The target was a Clostridium protein annotated as a predicted NADH:ubiquinone oxidoreductase, subunit RnfG, and the sequence used may be one domain of it.

Target sequence: MKLRVIAATLLAATLLVGCGSKASGEKLTGKAEGFGGEVTVEVTVDGDKITDVKAVGDSETDGIGSKAIEELPGKIVEANSADVEVVSGATVTSTAIIDAVKSALESK

The binder was a nanobody (VHH) of 124 residues, starting from this sequence: QVQLQESGGGLVQAGGSLRLSCATSTHLSNIGLMAWFRQAPGKEREFVAVLNVARGPTDYANSVKNRFTISRDNAKNTVYLQMNSLKPEDTAVYYCAAILSSRRSLSLDDIDNWGQGTQVTVSS

Folding the sequences together gives this model.
């Protein structure tokens, strides 16, 4: 009467696959089109808390879009939200970062 | 190397509109960014608007958002600045600038391709 244990094990394995997918989202990625090209972000989350943001936009404009790349990650972490003000003159780059962060958060 | 010629400036009442033109000596496809700057008396030249020629996106200084629109006509090798709801504080000499694609900078020190400027005066 040892064969019944196998069926319970298969059901538990199915449930673990679903849980595993959610656990793999602690580092989240997102992308959006910026002013000069694609902007990508990596968002680190701990529960509902945004703990880090990294943004890359190698094609964004020096002196304008590059300021948004440098400044907005910290502001998003401080606000714990993608809903932050854009950088003057760099609305497109700022919006790309914000949208990429929103996309990353939706992927968890 | 690129020659730029602004036109369309003039005197207009507050609330009025003007359209500036910047004709270029080369096909616009040879230019990475086209931008408008302005300089009021006693002030530094300041950013107004930019167009990424190849990709299409535009951006604006906060002071002119929703009032000014940068656009282009490839057949005429010309970039425009449509200025609506003009205010006395918009009074300045307006300059177009061409930024080569390899530079991708709007820092004043990095811009070598300027027009001669066109005066815009907005009266109360």
């Amino acid at each position: 009467m040892k064969l019944r244990v196998i069926a319970a094990t298969l059901l538990a394995a199915t449930l673990l696959v679903g849980c595993g997918s959610k656990a793999s989202g602690e580092k989240l990625t997102g992308k959006a089109e910026g002013f000069g090209g694609e902007v990508t972000v990596e968002v680190t989350v701990d529960g509902d808390k945004i703990t880090d943001v990294k943004a890359v936009g190698d094609s964004e404009t020096d002196g304008i879009g590059s300021k948004a790349i440098e400044e907005l990650p910290g502001k998003i972490v401080e606000a714990n939200s993608a809903d932050v003000e854009v950088v003057s003159g760099a609305t497109v780059t700022s919006t790309a970062i914000i949208d990429a962060v929103k996309s990353a958060l939706e992927s968890k | 190397q690129v020659q730029l010629q602004e036109s369309g400036g003039g005197l207009v009442q507050a609330g009025g509109s003007l359209r500036l033109s910047c004709a270029t000596s080369t096909h616009l496809s040879n230019i990475g960014l086209m931008a408008w700057f302005r300089q009021a008396p006693g002030k530094e030249r300041e950013f107004v608007a930019v167009l990424n020629v190849a990709r299409g996106p535009t951006d604006y200084a906060n002071s002119v958002k929703n009032r000014f629109t940068i656009s282009r006509d490839n057949a005429k090798n010309t970039v425009y600045l449509q200025m609506n709801s003009l205010k006395p504080e918009d009074t300045a000499v307006y300059y177009c600038a061409a930024i080569l694609s390899s530079r991708r900078s709007l820092s004043l020190d990095d811009i070598d391709n300027w027009g001669q400027g066109t005066q815009v005066t907005v009266s109360s």

The site on the target consisted mostly of three loops. One ran from Gly34 to Gly37, included Phe35 and followed the strand residue Glu33. Another ran from Glu60 to Ile64, and the third from Val86 to Ala90, leading into a helix at Thr91 and Val92.

Numbering is sequential along each chain, with no antibody scheme applied. All structures and binding effects described here were computed, and none was measured in a laboratory. Each mutant was built on and compared with the baseline, meaning the best design up to that point.

N52Y was predicted to be strongly deleterious. The binder's Asn52, in CDR2, had packed against the target's Phe35 and hydrogen-bonded to its backbone. With tyrosine, the complex could not be modelled with confidence. A short amide can reach a backbone group at close quarters, which a large ring probably could not do.

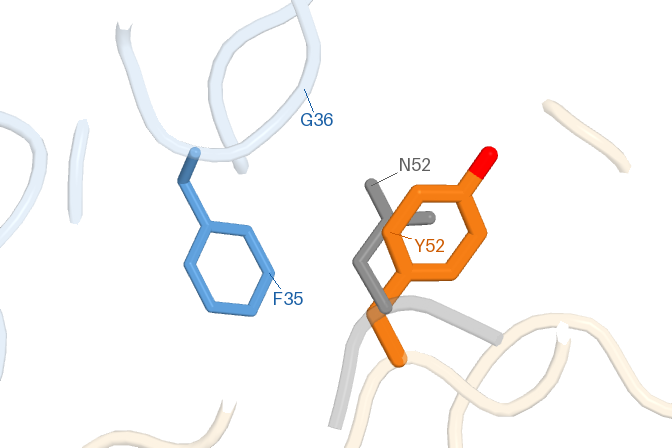
N52Y beside the target's Phe35 and Gly36, with the old side chain in gray, the new one in orange and target residues in blue. Here and below, any dashes link polar atoms that lie close in one sampled model; the text goes by what most predictions agree on, which may be fewer bonds.

L106D was also predicted to be highly deleterious. Leu106, in the binder's CDR3, had rested against the target's Thr61 and Ile64 while its backbone hydrogen-bonded to that of Asp62. The mutant had no reliable binding arrangement. Aspartate probably suited this spot poorly, since it removed nonpolar surface and brought a negative charge to an already acidic loop.

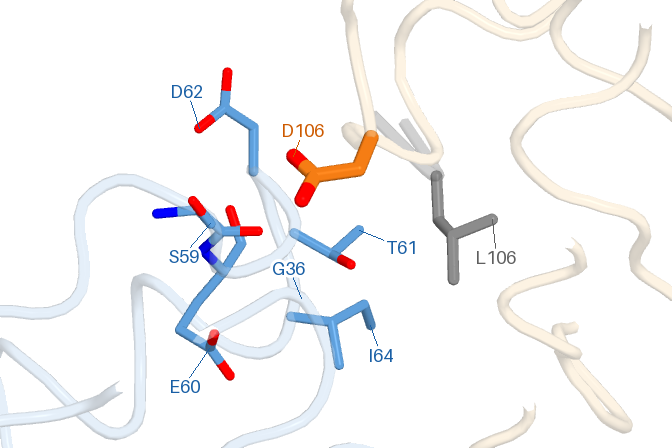
L106D overlaid on the baseline pose, with the target's Thr61, Asp62 and Ile64.

For N30G+S101A+I111L, the predicted effect was deleterious. None of these binder residues, Asn30 in CDR1 or Ser101 and Ile111 in CDR3, had touched the target consistently, yet the mutant's placement was uncertain. Contacts did not explain the result, though a change in loop shape might.

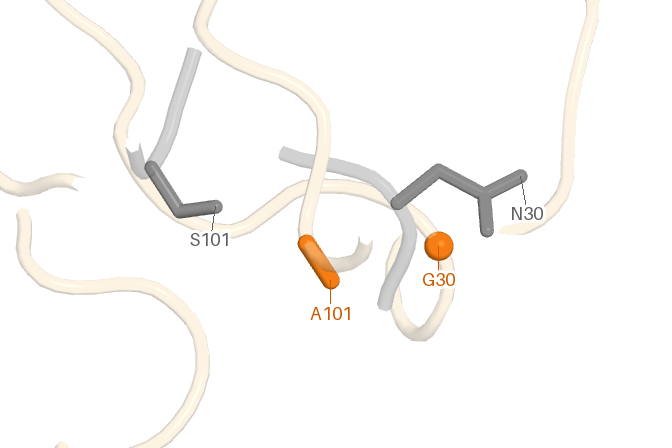
N30G and S101A, with no target residue near enough to be drawn.

L51F+D59F+R103H came out as strongly deleterious in the prediction. The binder's Leu51 and Arg103 had only grazed the target's Phe35 and Asp62, respectively. Asp59, in CDR2, had done much more, lying against the target's Phe35, Gly89, Ala90 and Thr91 and hydrogen-bonding to the Thr91 side chain and the backbone of Thr91 and Val92. A carboxylate suits the free backbone NH groups at the start of a helix, whereas phenylalanine cannot accept those bonds. The mutant gave no dependable model, and D59F was the likeliest cause, although it was not tested alone.

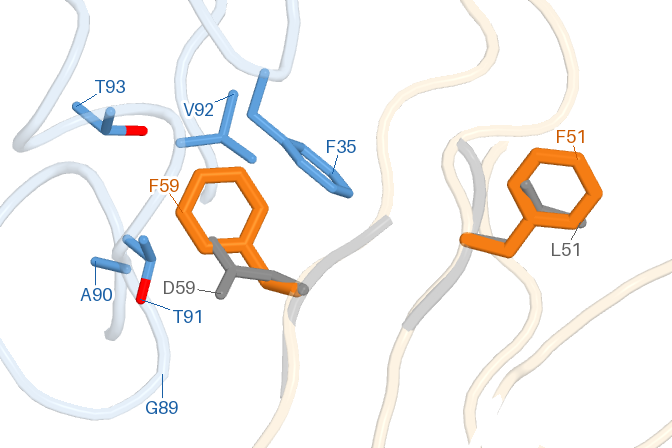
D59F and L51F overlaid on the baseline pose, with the target's Phe35, Gly89, Ala90, Thr91 and Val92.

N52R was predicted to be deleterious, though less so than N52Y. The packing and backbone hydrogen bond between the binder's Asn52 and the target's Phe35 again gave way to an uncertain model. Arginine can donate hydrogen bonds, but it is far longer than asparagine. Both replacements were consistent with a position that needed a compact polar group.

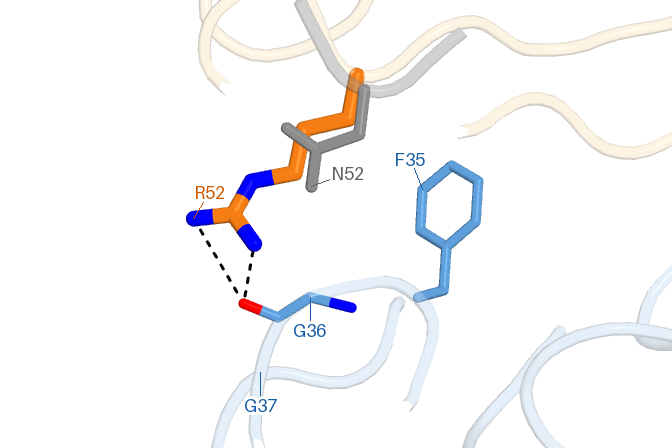
N52R near the target's Phe35, Gly36 and Gly37.

A large deleterious effect was predicted for L51K+R104S+L106Y. The binder's Leu51 had been marginal to the interface, but Arg104 and Leu106 had both made backbone hydrogen bonds with the target's Asp62, and Leu106 had covered Thr61 and Ile64. No trustworthy pose emerged. Tyrosine may have been too bulky at 106, but the other two edits could also have contributed.

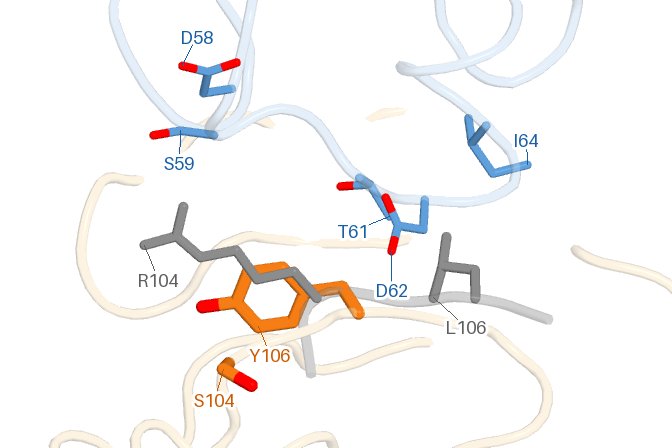
L106Y and R104S overlaid on the baseline pose, with the target's Ser59, Thr61, Asp62 and Ile64.

R55Q was predicted to be deleterious. Arg55, in the binder's CDR2, had formed a salt bridge with the target's Glu33, packed against Gly36 and hydrogen-bonded to its backbone. The mutant could not be positioned reliably. Glutamine is polar but shorter and uncharged, so losing the ion pair was a plausible explanation.

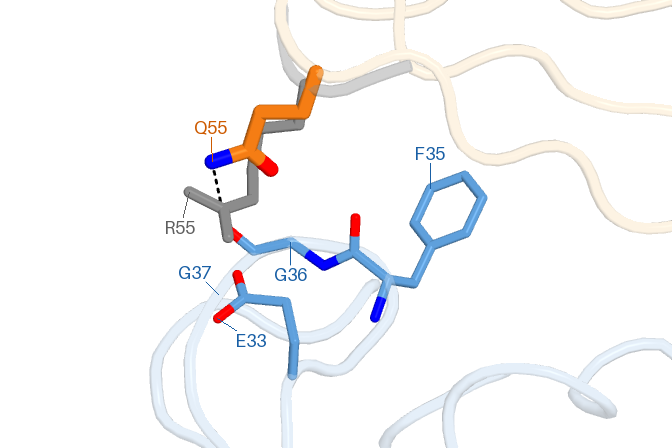
R55Q with the target's Glu33, Phe35, Gly36 and Gly37.

R103K+R104K+S107L was predicted to be strongly beneficial, and all three CDR3 edits entered the baseline. The binder's Ser107 had only brushed the target's Asp62 and Gly63, whereas Leu107 packed against both. Lys104 kept the backbone hydrogen bond to Asp62, and Lys103 had no lasting contact. The gain came despite the loss of packing between the binder's Phe47 and the target's Gly89, and of the bond from the binder's Asp59 to the Thr91 side chain. Glycine leaves a loop's backbone open to a larger nonpolar neighbour, making Leu107 a plausible contributor, but no mutant isolated it.

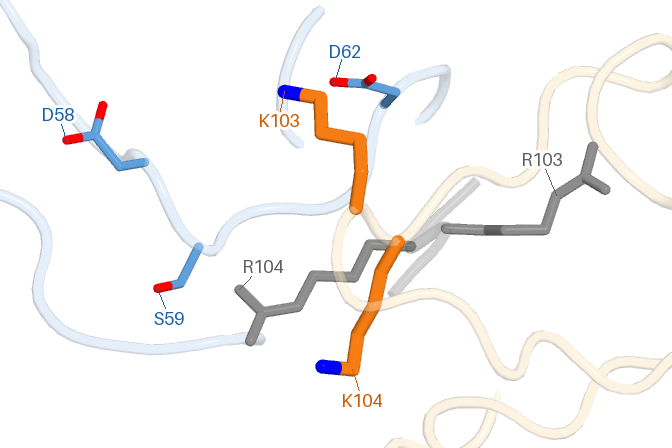
R104K and R103K near the target's Asp58, Ser59 and Asp62.

Against this new baseline, L33T was predicted to be strongly deleterious. The binder's Leu33, in CDR1, had packed against the target's Phe35, while threonine made no consistent contact. The shorter, more polar side chain apparently could not reach the ring.

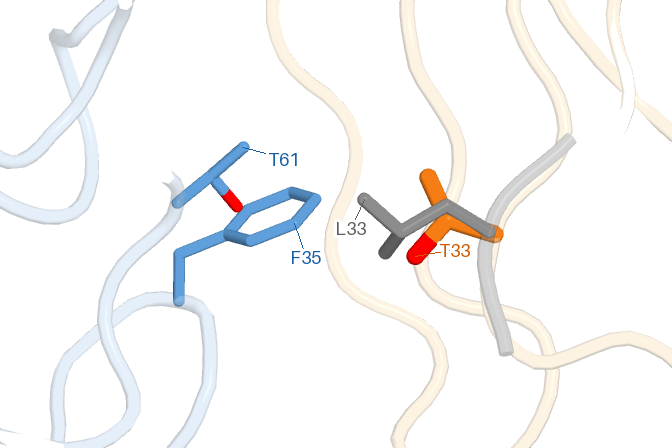
L33T with the target's Phe35 and Thr61.

The prediction for L33A was likewise strongly deleterious. Alanine also lost contact with the target's Phe35, and the binder's Arg55 lost its hydrogen bond to the Gly36 backbone. Because alanine is nonpolar, the two results suggested that leucine's reach mattered, and that threonine's hydroxyl was not the whole problem.

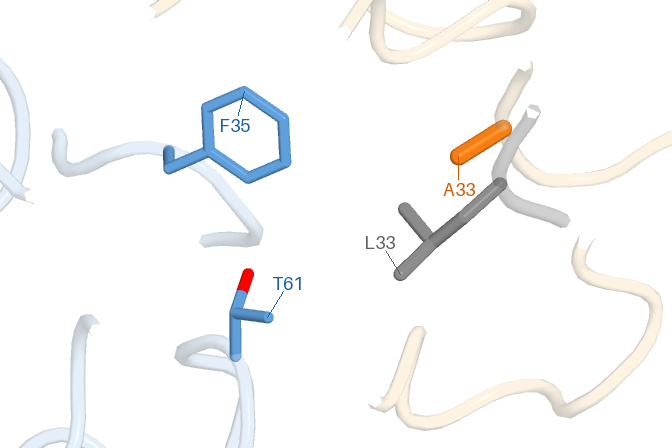
L33A with the target's Phe35 and Thr61.

L106G was predicted to be severely deleterious. It removed the binder side chain that had lain against the target's Thr61 and Ile64, and the binding mode became uncertain. Glycine could in principle still bond to the Asp62 backbone, but lost packing and added flexibility probably left that bond unsupported.

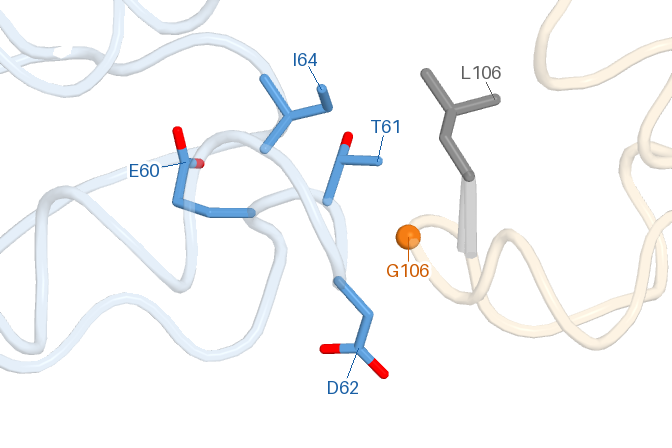
L106G overlaid on the baseline pose, with the target's Thr61, Asp62 and Ile64.

P57L was predicted to be beneficial and was carried into the baseline. Both proline and leucine at this CDR2 position packed against the target's Phe35, and the binder's Arg55 gave up its hydrogen bond to the Gly36 backbone. The contacts alone therefore did not account for the gain. Leucine may have fitted the ring better, or freed the loop from proline's backbone constraint.

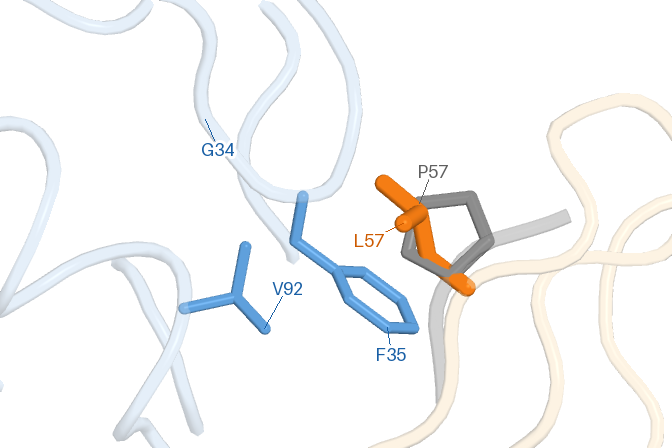
P57L beside the target's Gly34, Phe35 and Val92.

K104R was predicted to be neutral, so the baseline kept lysine. Either residue at this binder position hydrogen-bonded to the target's Asp62 backbone through its own backbone, which probably explained why they were interchangeable. This reversal also suggested that R104K had contributed little to the earlier triple mutant.

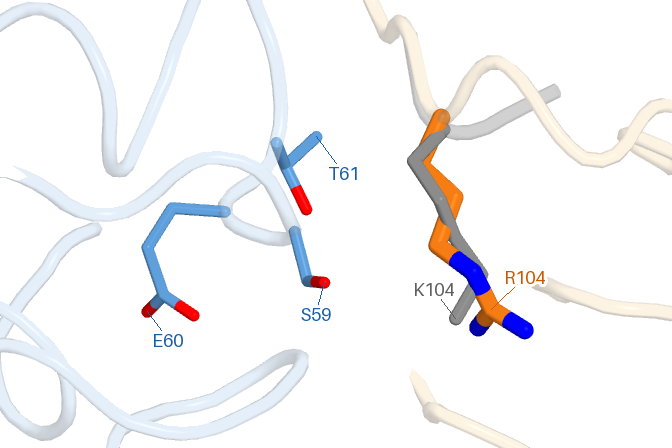
K104R near the target's Ser59, Glu60 and Thr61.

With L106H, the predicted effect was strongly deleterious. The packing of the binder's Leu106 against the target's Thr61 and Ile64, and its bond to Asp62, were replaced by an unreliable pose. Histidine is close to leucine in size but flat and polar, so filling the space was apparently not enough.

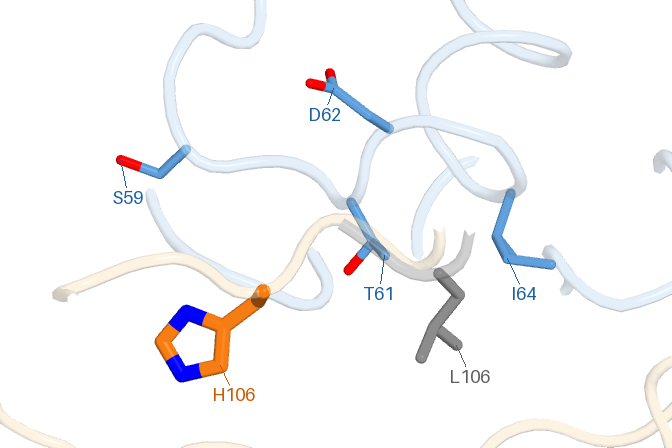
L106H overlaid on the baseline pose, with the target's Thr61, Asp62 and Ile64.

S105K was predicted to be highly deleterious. The binder's Ser105 had made only glancing contact with the target's Thr61 and Asp62, yet the mutant could not be placed with confidence. A positive charge might seem suited to this acidic loop. However, position 105 lay between the two residues that bonded to the Asp62 backbone, and a long side chain may have disturbed their alignment.

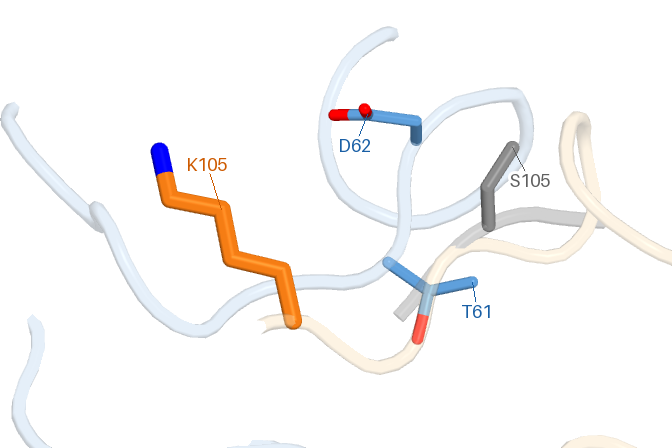
S105K overlaid on the baseline pose, with the target's Thr61 and Asp62.

L51V+R55A+L106V had a predicted effect that was deleterious and large. In the baseline, the binder's Arg55 had paired with the target's Glu33, packed against Gly36 and hydrogen-bonded to the backbone of Gly34 and Phe35. Ala55 kept none of this. Val51 still only grazed Phe35, while Val106 retained leucine's contacts with Thr61, Asp62 and Ile64 and added Gly63. The binder's Lys104 also gained contact with the target's Ser59. The loss of Arg55 was the most visible change and agreed with R55Q, but the combination left open whether valine was adequate at 106.

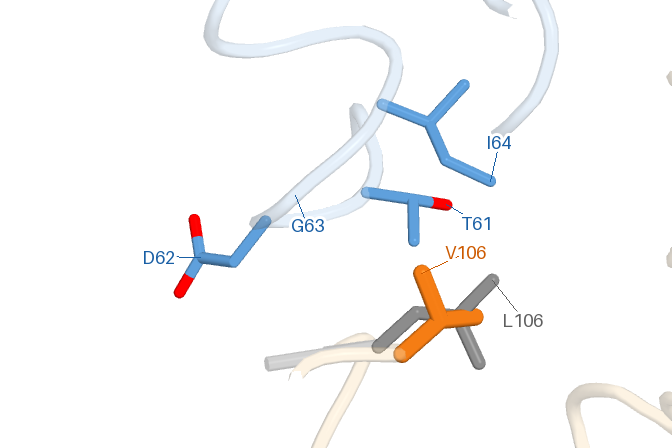
L106V with the target's Thr61, Asp62, Gly63 and Ile64.

L106S was predicted to be strongly deleterious. Without the binder's leucine against the target's Thr61 and Ile64, there was again no reliable model of the complex. Serine is small and polar, and the result supported the inference that this patch needed an aliphatic side chain of some bulk.

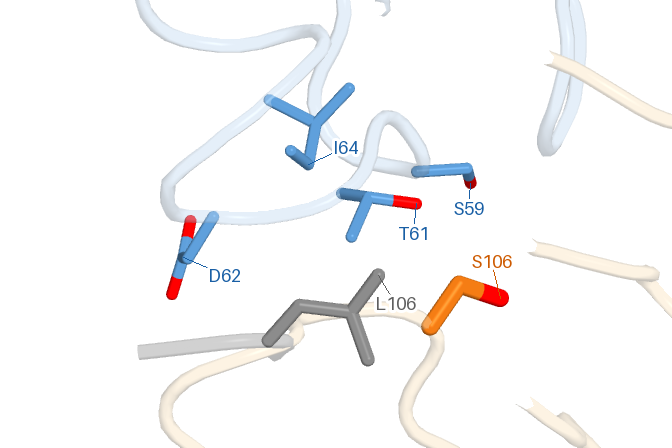
L106S overlaid on the baseline pose, with the target's Thr61, Asp62 and Ile64.

For L33Y+D59P+L107R, the prediction was strongly deleterious. In this baseline, the binder's Leu33 had only lightly touched the target's Phe35 and Thr61, and Leu107 had packed against Asp62 and Gly63. Asp59 had lain against Gly89, Ala90 and Thr91 and bonded to the backbone of Thr91 and Val92. The mutant's pose was uncertain. Proline could not replace those side-chain hydrogen bonds, but the effects of the three edits could not be separated.

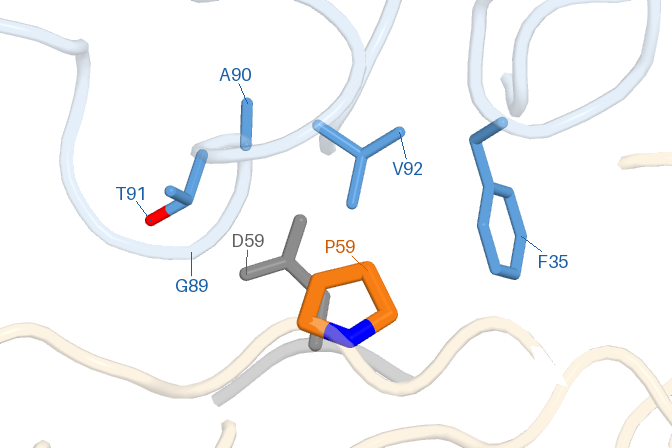
D59P with the target's Phe35, Gly89, Ala90, Thr91 and Val92.

The best design overall carried P57L+R103K+R104K+S107L. It was predicted to be a large improvement on the start, and its interface was modelled with confidence.

Final sequence: QVQLQESGGGLVQAGGSLRLSCATSTHLSNIGLMAWFRQAPGKEREFVAVLNVARGLTDYANSVKNRFTISRDNAKNTVYLQMNSLKPEDTAVYYCAAILSSKKSLLLDDIDNWGQGTQVTVSS

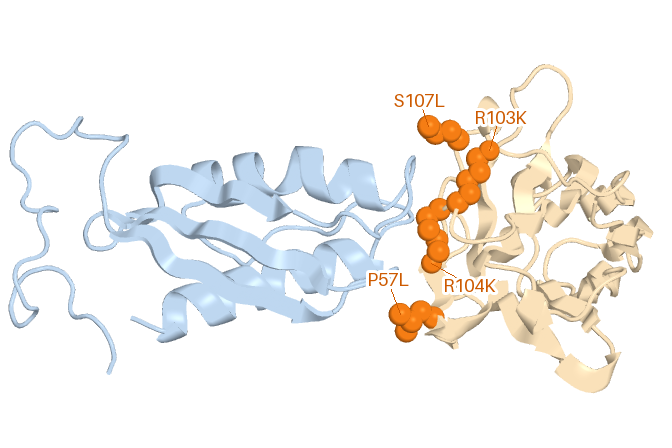
The whole final complex, with the target in pale blue, the binder in pale orange and side chains that differ from the start as orange spheres.

Around the target's Phe35, the predictions favored nonpolar packing from the binder's Val50 and Leu57, with the compact Asn52 bonding to the backbone and Arg55 reaching Glu33. Leu33 was preferred to smaller residues, although its contact was light in the final model. At the start of the target's helix, the models favored the binder's Asp59 as a hydrogen-bond acceptor for Thr91 and Val92, though it was only ever replaced alongside other edits. Framework residues, which were not varied, completed that side: the binder's Phe47 met Ile64 and Gly89, Tyr60 bonded to Gly89, Asn62 to Ser88 and Lys65 to Thr91.

Along the target's Thr61 to Ile64, the predictions favored backbone pairing from binder positions 104 and 106, with lysine or arginine at 104, serine over lysine at 105, leucine at 106 and, less certainly, leucine at 107. They argued against long or bulky side chains at 52, losing the charge at 55, shortening 33, and putting glycine or a polar or charged residue at 106.